Nanobody variants against Cas8a1/Cst1

The target was the CRISPR-associated protein Cas8a1/Cst1, subtype I-B/TNEAP, from Thermoanaerobacter sp. YS13.

Target sequence: MDEKWLWKMYFFGQELKKKFLSSKAENKITSLAYRLISALRIGDVNTFMNLIIRTYMSYNMEVPALFVSCINDRDNFCALGYSFVNGLLGTKKDEGVENSEEVVDNE

Starting nanobody, numbered sequentially rather than by an antibody scheme: QVQLVESGGGLVRPGGSLRLSCAASGSTGSFLLMGWYRQAPGKQRELVARILDGGGTNYADSVKGRFTISRDNAKNAVYLQMNSLKPEDTAVYYCNAYESGRNFNYYWGQGTQVTVSS

Here is the predicted structure of the unmutated complex.
């Protein structure tokens, strides 16, 4: 698995977090993250993606094609999905984690 | 392999109505999200409407109140009722679907022309 995909998924999570914050819906972040983690724990790609698509739709967003490609990497689904959830929660300490400005246009 | 086949396009006068249909064949899973996009000559493709398998909908602002999306999950079909058509609705309309199953995949139809003109 290319480590840049973990970074990209983390930044997709942060981008969604910004939408929750700008919509004054930050109280829904933890609830969504919990539901996503529950799907990840059992490898339930369909439930995970249903939650993602419904959420993006409610903010008039499209799920990026790269996100879908990452999720279709079945061997790495949990790692990639968890990286998205960490971005959504903002829970990782970023020491040694690359900043997002260099991830753009690699795809 | 999944194929999306659109129908119902045509020529209509301003203020008229059309109903677009799209049926999916060859599915190995179910369609979580189905929808319609359009592309006018010289413009980027834009979302028109999309609908989840449970019925939640999303519309472009330019079509709200005039267009209604619906679906028949048993037939793997999606429909777009277009009322109060305007010349600016002229475009090729594309059906789109997200299939959930072993993998998630996008599919696009070949498009159907809608022309709104006097």
């Amino acid at each position: 698995m290319d480590e840049k995909w973990l970074w990209k998924m983390y930044f997709f999570g942060q981008e969604l977090k910004k939408k929750f914050l700008s919509s004054k819906a930050e109280n829904k972040i933890t609830s969504l993250a919990y539901r996503l983690i529950s799907a990840l724990r059992i490898g339930d790609v369909n439930t995970f993606m249903n939650l993602i698509i419904r959420t993006y739709m409610s903010y008039n967003m499209e799920v990026p094609a790269l996100f879908v490609s990452c999720i279709n990497d079945r061997d790495n689904f949990c790692a990639l999905g968890y990286s998205f959830v960490n971005g959504l929660l903002g829970t990782k300490k970023d020491e040694g984690v690359e900043n997002s400005e260099e991830v753009v246009d690699n795809e | 392999q999944v194929q999306l086949v659109e129908s119902g396009g045509g020529l209509v006068r301003p203020g008229g109505s059309l109903r677009l249909s799209c049926a999916a064949s060859g599915s190995t899973g179910s369609f979580l999200l189905m929808g319609w996009y359009r592309q006018a000559p010289g413009k980027q493709r834009e979302l028109v409407a999309r609908i989840l398998d449970g019925g939640g909908t999303n519309y472009a602002d330019s079509v709200k109140g005039r267009f209604t999306i619906s679906r028949d999950n048993a037939k793997n079909a999606v429909y777009l009722q277009m009322n109060s058509l305007k010349p600016e609705d002229t475009a090729v309309y594309y059906c789109n679907a997200y299939e959930s199953g072993r993998n998630f995949n996008y599919y696009w139809g070949q498009g159907t022309q809608v022309t709104v003109s006097s």

All structures and binding effects here were predicted, not measured, and may be mistaken.

The first variant combined R102Y and Y106E in the binder's CDR3 and ranked worse than the starting design, which remained the baseline. R102 had only grazed target R74, while Y106 had rested against target A65. The variant could not be placed reliably on the target. Glutamate may be a poor partner for that nonpolar spot, but the two substitutions were not separated.

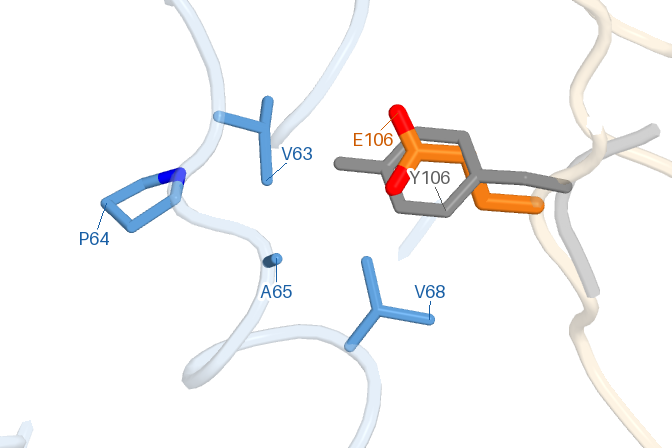
Y106E near target V63, P64, A65 and V68, with the old side chain in gray, the new one in orange and target residues in blue. Here and below, any dashes link polar atoms that lie close in one sampled model; a bond that most other predictions lack is treated as absent in the text.

With R50F and L52I in CDR2, the modelled interface deteriorated sharply. R50 had lain against target M57 and hydrogen-bonded to the backbone of target M61, and L52 had packed against target R54 and M57. Phenylalanine cannot supply that hydrogen bond, and isoleucine branches closer to the backbone than leucine. Either could have contributed, as no dependable pose emerged.

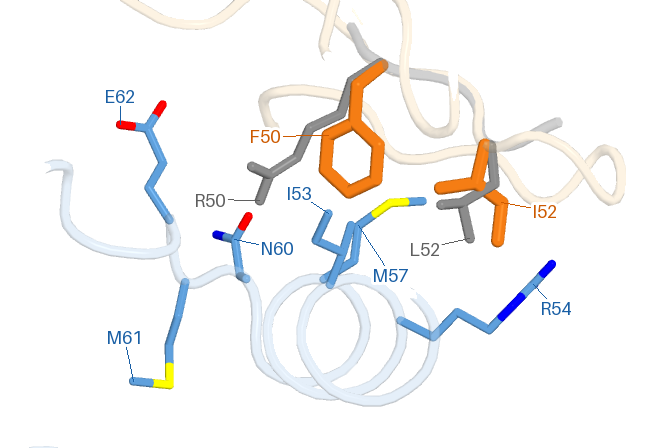
R50F and L52I, overlaid on the earlier pose, near target R54, M57 and M61.

Pairing D53Y with Y106L gave a variant that ranked far worse. Binder D53 had formed a salt bridge with target R54, which neutral tyrosine cannot reproduce, and leucine replaced the ring that had met target A65. The binding pose was uncertain, leaving the lost charge pair as only one plausible cause.

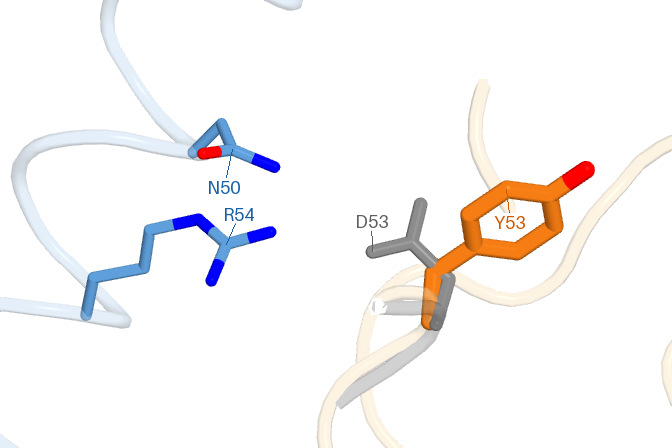
D53Y, overlaid on the earlier pose, near target N50 and R54.

N58V, alone in CDR2, ranked worse. The asparagine had both touched target M57 and hydrogen-bonded to target N60, in the adjoining loop. The valine variant had no reliable pose, suggesting that this site needs a polar group as well as packing.

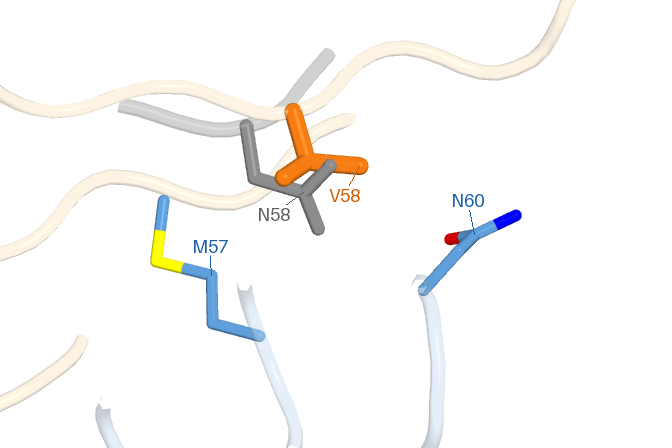
N58V beside target M57 and N60.

Next came R50E with L52H, and the modelled interface deteriorated badly, leaving no trustworthy pose. Glutamate shortened the side chain that had reached the backbone of target M61 and put a negative charge near target E62. Histidine brought a polar ring to where leucine had met target R54 and M57. Both looked chemically unsuitable, though neither was tested alone.

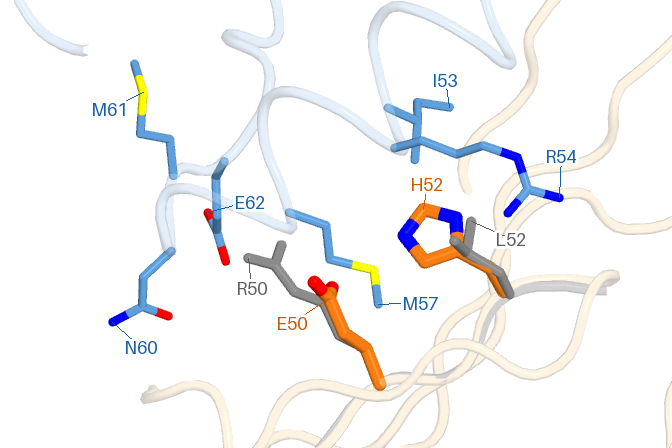
R50E and L52H, overlaid on the earlier pose, near target R54, M57, M61 and E62.

F31I in CDR1 ranked better and became the baseline. Neither side chain made a steady contact with the target, so the effect was presumably indirect. Elsewhere, binder Y98 gained packing against target I53 as binder L33 lost it, and binder F104 reached target I71. The smaller residue may have let the loops settle differently.

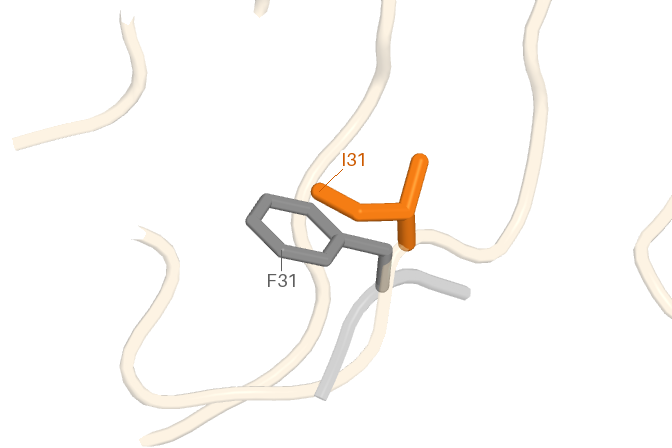
F31I, with no target residue near enough to be drawn.

On this baseline, Y98H and N103V in CDR3 together ranked far worse. Y98 had covered target I53, and N103 had sat against target N72. No pose could be trusted, but the chemistry suggested a double mismatch: a smaller, more polar ring at a hydrophobic patch, and a nonpolar side chain facing an amide.

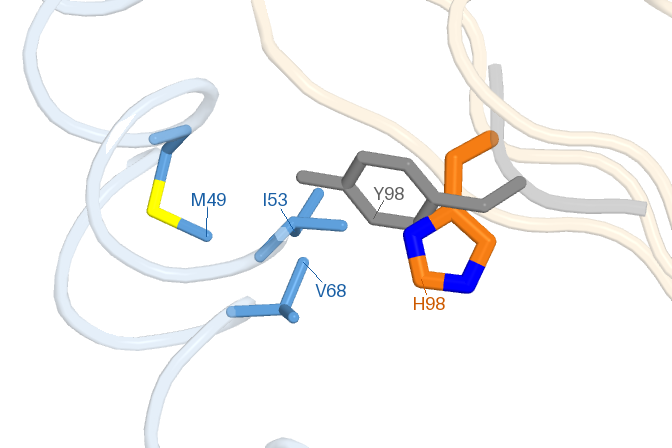
Y98H near target M49, I53 and V68.

The single substitution L52M made the modelled interface deteriorate markedly. Leucine had packed against target M57, whereas the methionine variant could not be positioned with confidence. Both residues are hydrophobic and similar in size, and the contacts did not explain so large a drop.

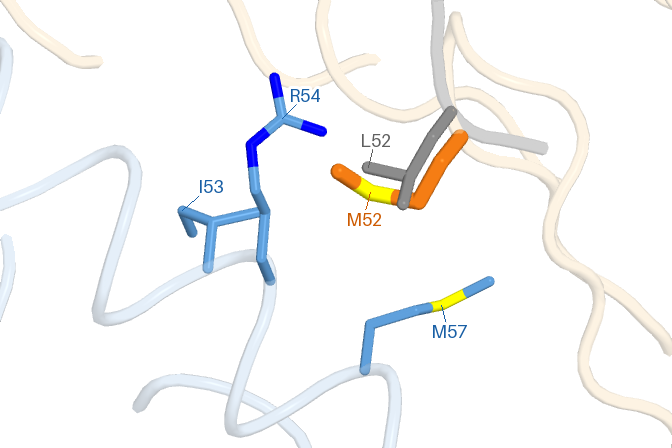
L52M near target I53, R54 and M57.

A variant carrying L52K and T57G also ranked far worse and lacked a reliable pose. Binder L52 had leaned on target M57, which binder T57 only brushed. Lysine may have been repelled by nearby target R54, and glycine may have loosened CDR2.

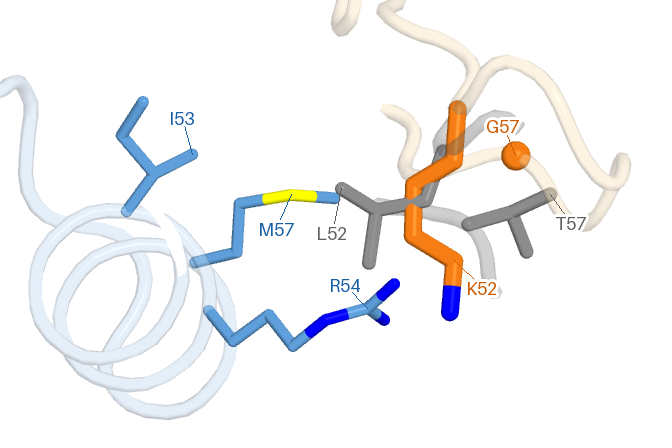
L52K and T57G near target I53, R54 and M57.

With F104H in CDR3, the modelled interface improved greatly, and the substitution was carried forward. Phenylalanine had packed against target V45, N46, M49 and I71, with its backbone hydrogen-bonded to target N72. Histidine kept all of this and added a hydrogen bond to N46. The likely advantage was a flat ring that could cover the hydrophobic residues while also pairing with the amide among them.

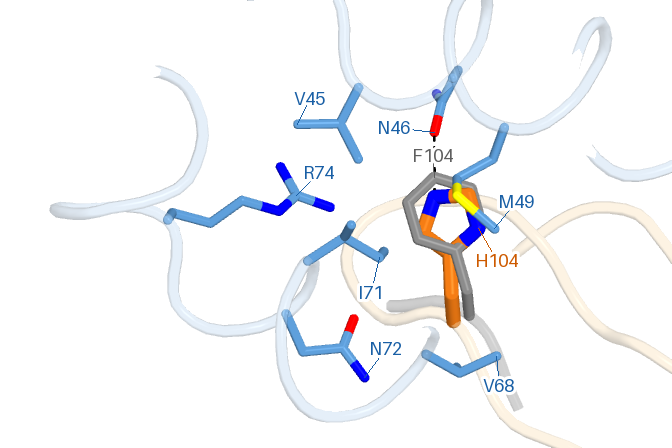
F104H among target V45, N46, M49, I71 and N72.

G56P and N103Q, introduced together, ranked better and both joined the baseline. Position 56 in CDR2 only skimmed target M57 before and after, although proline may have stiffened the loop. N103 had by now been in only marginal contact with target N72 and R74, and the longer glutamine packed against N72. The gain could not be assigned to either substitution alone.

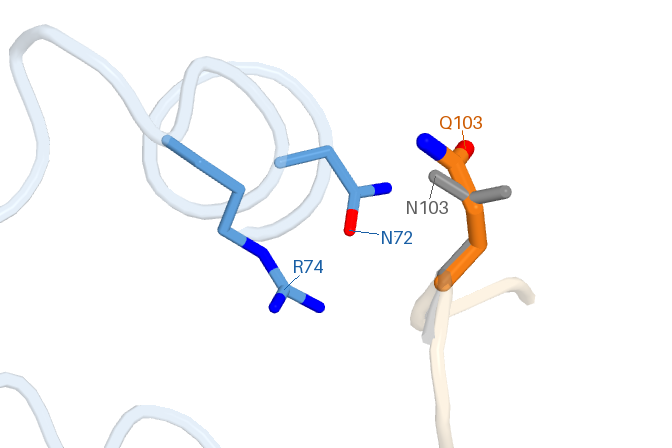
N103Q beside target N72 and R74.

For L52I with Y98F, the ranking was far worse. Isoleucine kept the leucine's contacts with target R54 and M57. Phenylalanine kept the tyrosine's contacts with target I53 and V68 and also reached target M49. Elsewhere, binder D53 gained a backbone hydrogen bond to target R54, while binder H104 lost its packing against target I71. That loss may have mattered, but the contacts hardly accounted for the size of the drop.

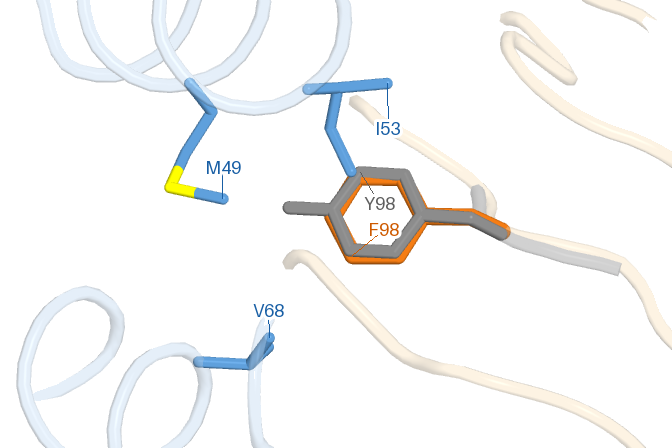
Y98F near target M49, I53 and V68.

R102L left the ranking about level and was not kept. Arginine and leucine both hydrogen-bonded to target R74 through their backbone, which probably explains why the side chain mattered little.

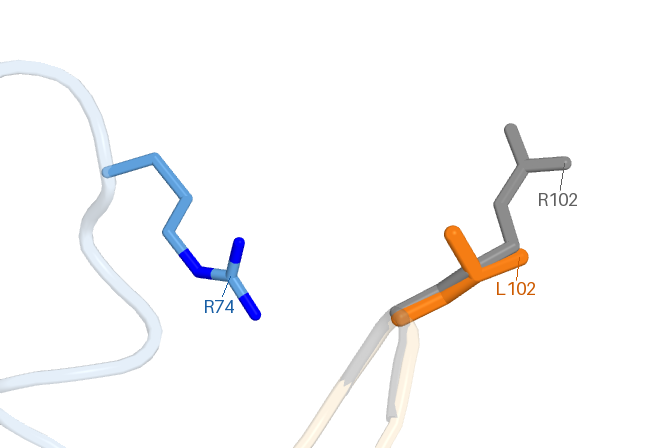
R102L beside target R74.

When L32I in CDR1 was combined with L52M, the modelled interface improved, and both entered the baseline. Position 32 shifted its packing from polar target N50 to hydrophobic target I53. M52 retained the contacts with target R54 and M57 and extended to I53, so both new side chains converged on that residue. Since L52M alone had ranked far worse earlier, its effect apparently depended on L32I, on the substitutions adopted in between, or on both.

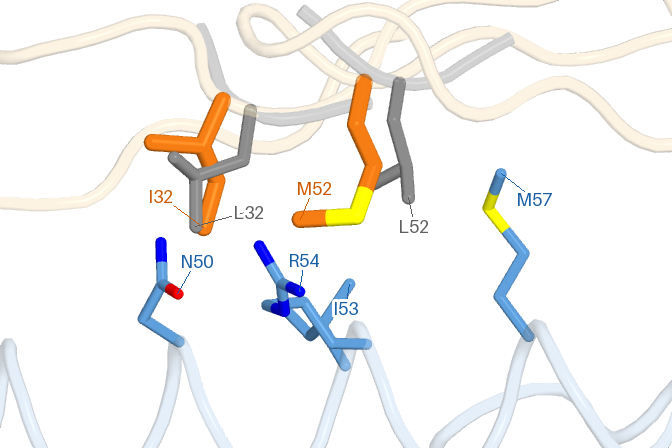
L52M and L32I near target N50, I53, R54 and M57.

Y98G with G101D ranked far worse, and no credible pose remained. Glycine removed the ring that had covered target I53 and V68. Aspartate replaced a glycine whose backbone had hydrogen-bonded to target R74, and may have restricted the shape of CDR3 despite offering a complementary charge.

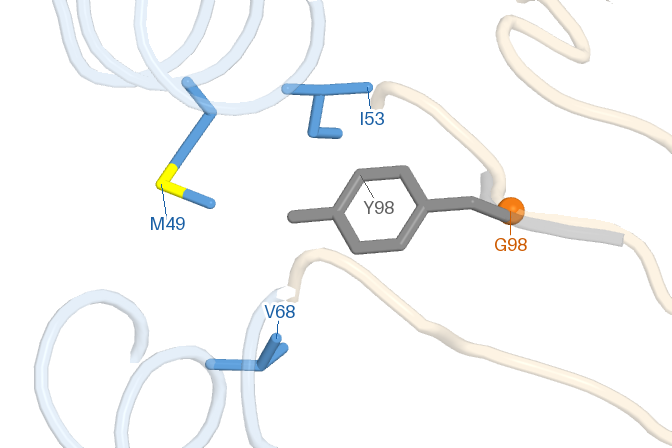
Y98G, overlaid on the earlier pose, near target M49, I53 and V68.

After M52W and Q103R, the modelled interface deteriorated steeply. Tryptophan kept the methionine's contacts with target I53, R54 and M57 and added target N50. Arginine gave up the glutamine's hydrogen bond and packing with target N72, retaining only a glancing touch. That loss, or strain from the bulky indole, may have outweighed the wider contact.

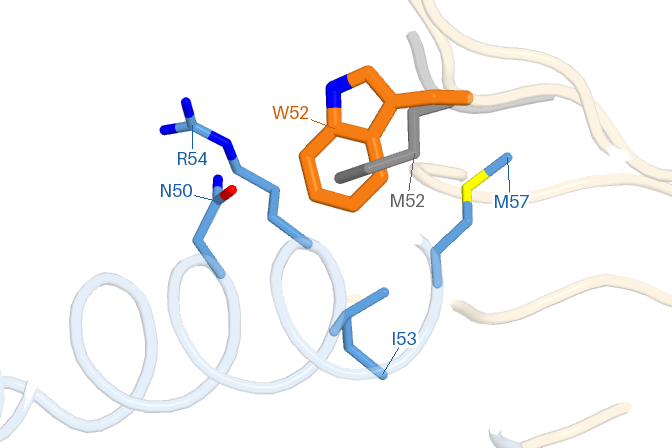
M52W near target N50, I53, R54 and M57.

G101P by itself ranked far worse. The glycine backbone had hydrogen-bonded to target R74, and the proline variant yielded no dependable pose. As with aspartate, the loop may have needed a conformation that glycine adopts more easily.

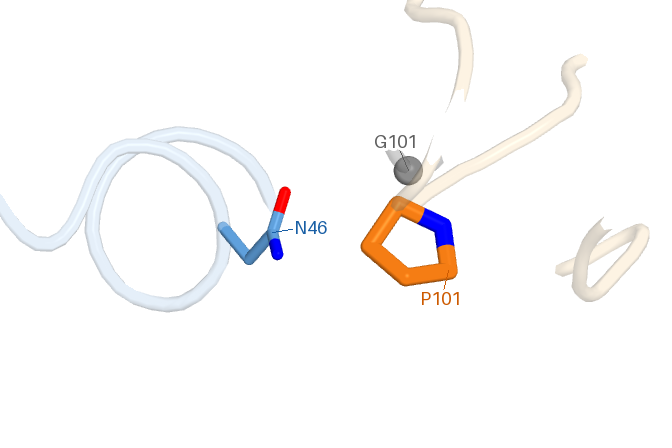
G101P near target N46.

H104F restored the original residue, and the variant ranked far worse. Packing against target V45, N46, M49 and I71 survived, as did the backbone bond to target N72, but the hydrogen bond to N46 disappeared. Binder Y106 also lost its hydrogen bond to the backbone of target V63, and a new salt bridge between binder R50 and target E62 did not compensate. The reversal supported the inference that histidine's bond to N46 mattered.

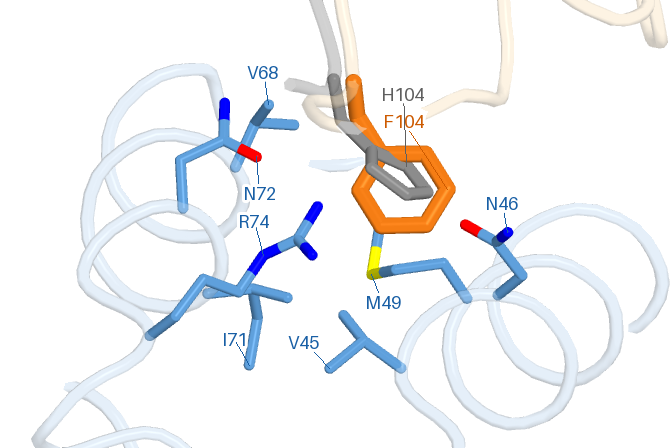
H104F among target V45, N46, M49, I71 and N72.

The best design carried F31I, L32I, L52M, G56P, N103Q and F104H. It ranked far better than the start, and its interface was predicted with confidence.

Final sequence: QVQLVESGGGLVRPGGSLRLSCAASGSTGSIILMGWYRQAPGKQRELVARIMDGGPTNYADSVKGRFTISRDNAKNAVYLQMNSLKPEDTAVYYCNAYESGRQHNYYWGQGTQVTVSS

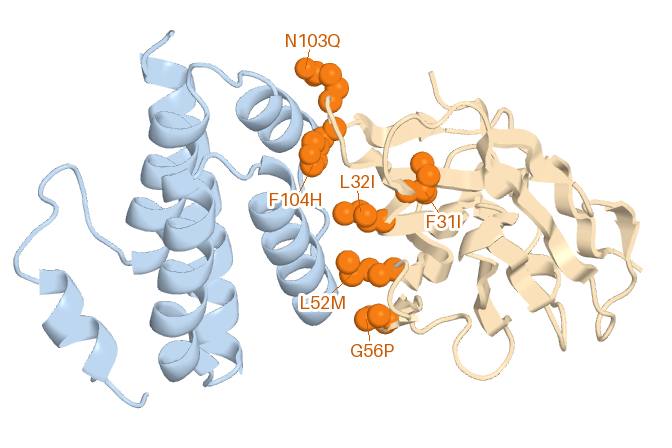
The final complex, with the target in pale blue, the binder in pale orange and side chains that differ from the start as orange spheres.

Against this target, the predictions favored hydrophobic cover of its helices, combined with well-placed hydrogen bonds. The clearest preference was for histidine at binder position 104, packing against target V45, M49 and I71 while bonding to target N46. Binder I32, M52 and Y98 gathered around target I53, although methionine was favored only in the later setting, alongside I32. Binder R50 and N58 flanked target M57 and bonded to the following loop, where framework Y37 also met target E62. In CDR3, binder Q103 supplied an amide for target N72, S100 bonded to target N46, and Y106 engaged target V63 and V68. The backbone at binder positions 101 and 102 held target R74, with glycine preferred at 101 and leucine tolerated at 102. Away from the contacts, isoleucine was favored over phenylalanine at 31.

The predictions disfavored valine at binder position 58, proline at 101 and phenylalanine at 104. They also argued, through combined substitutions only, against replacing R50, D53 or Y98, and against charged, aromatic or beta-branched residues at 52. Additional contacts did not by themselves bring a better rank.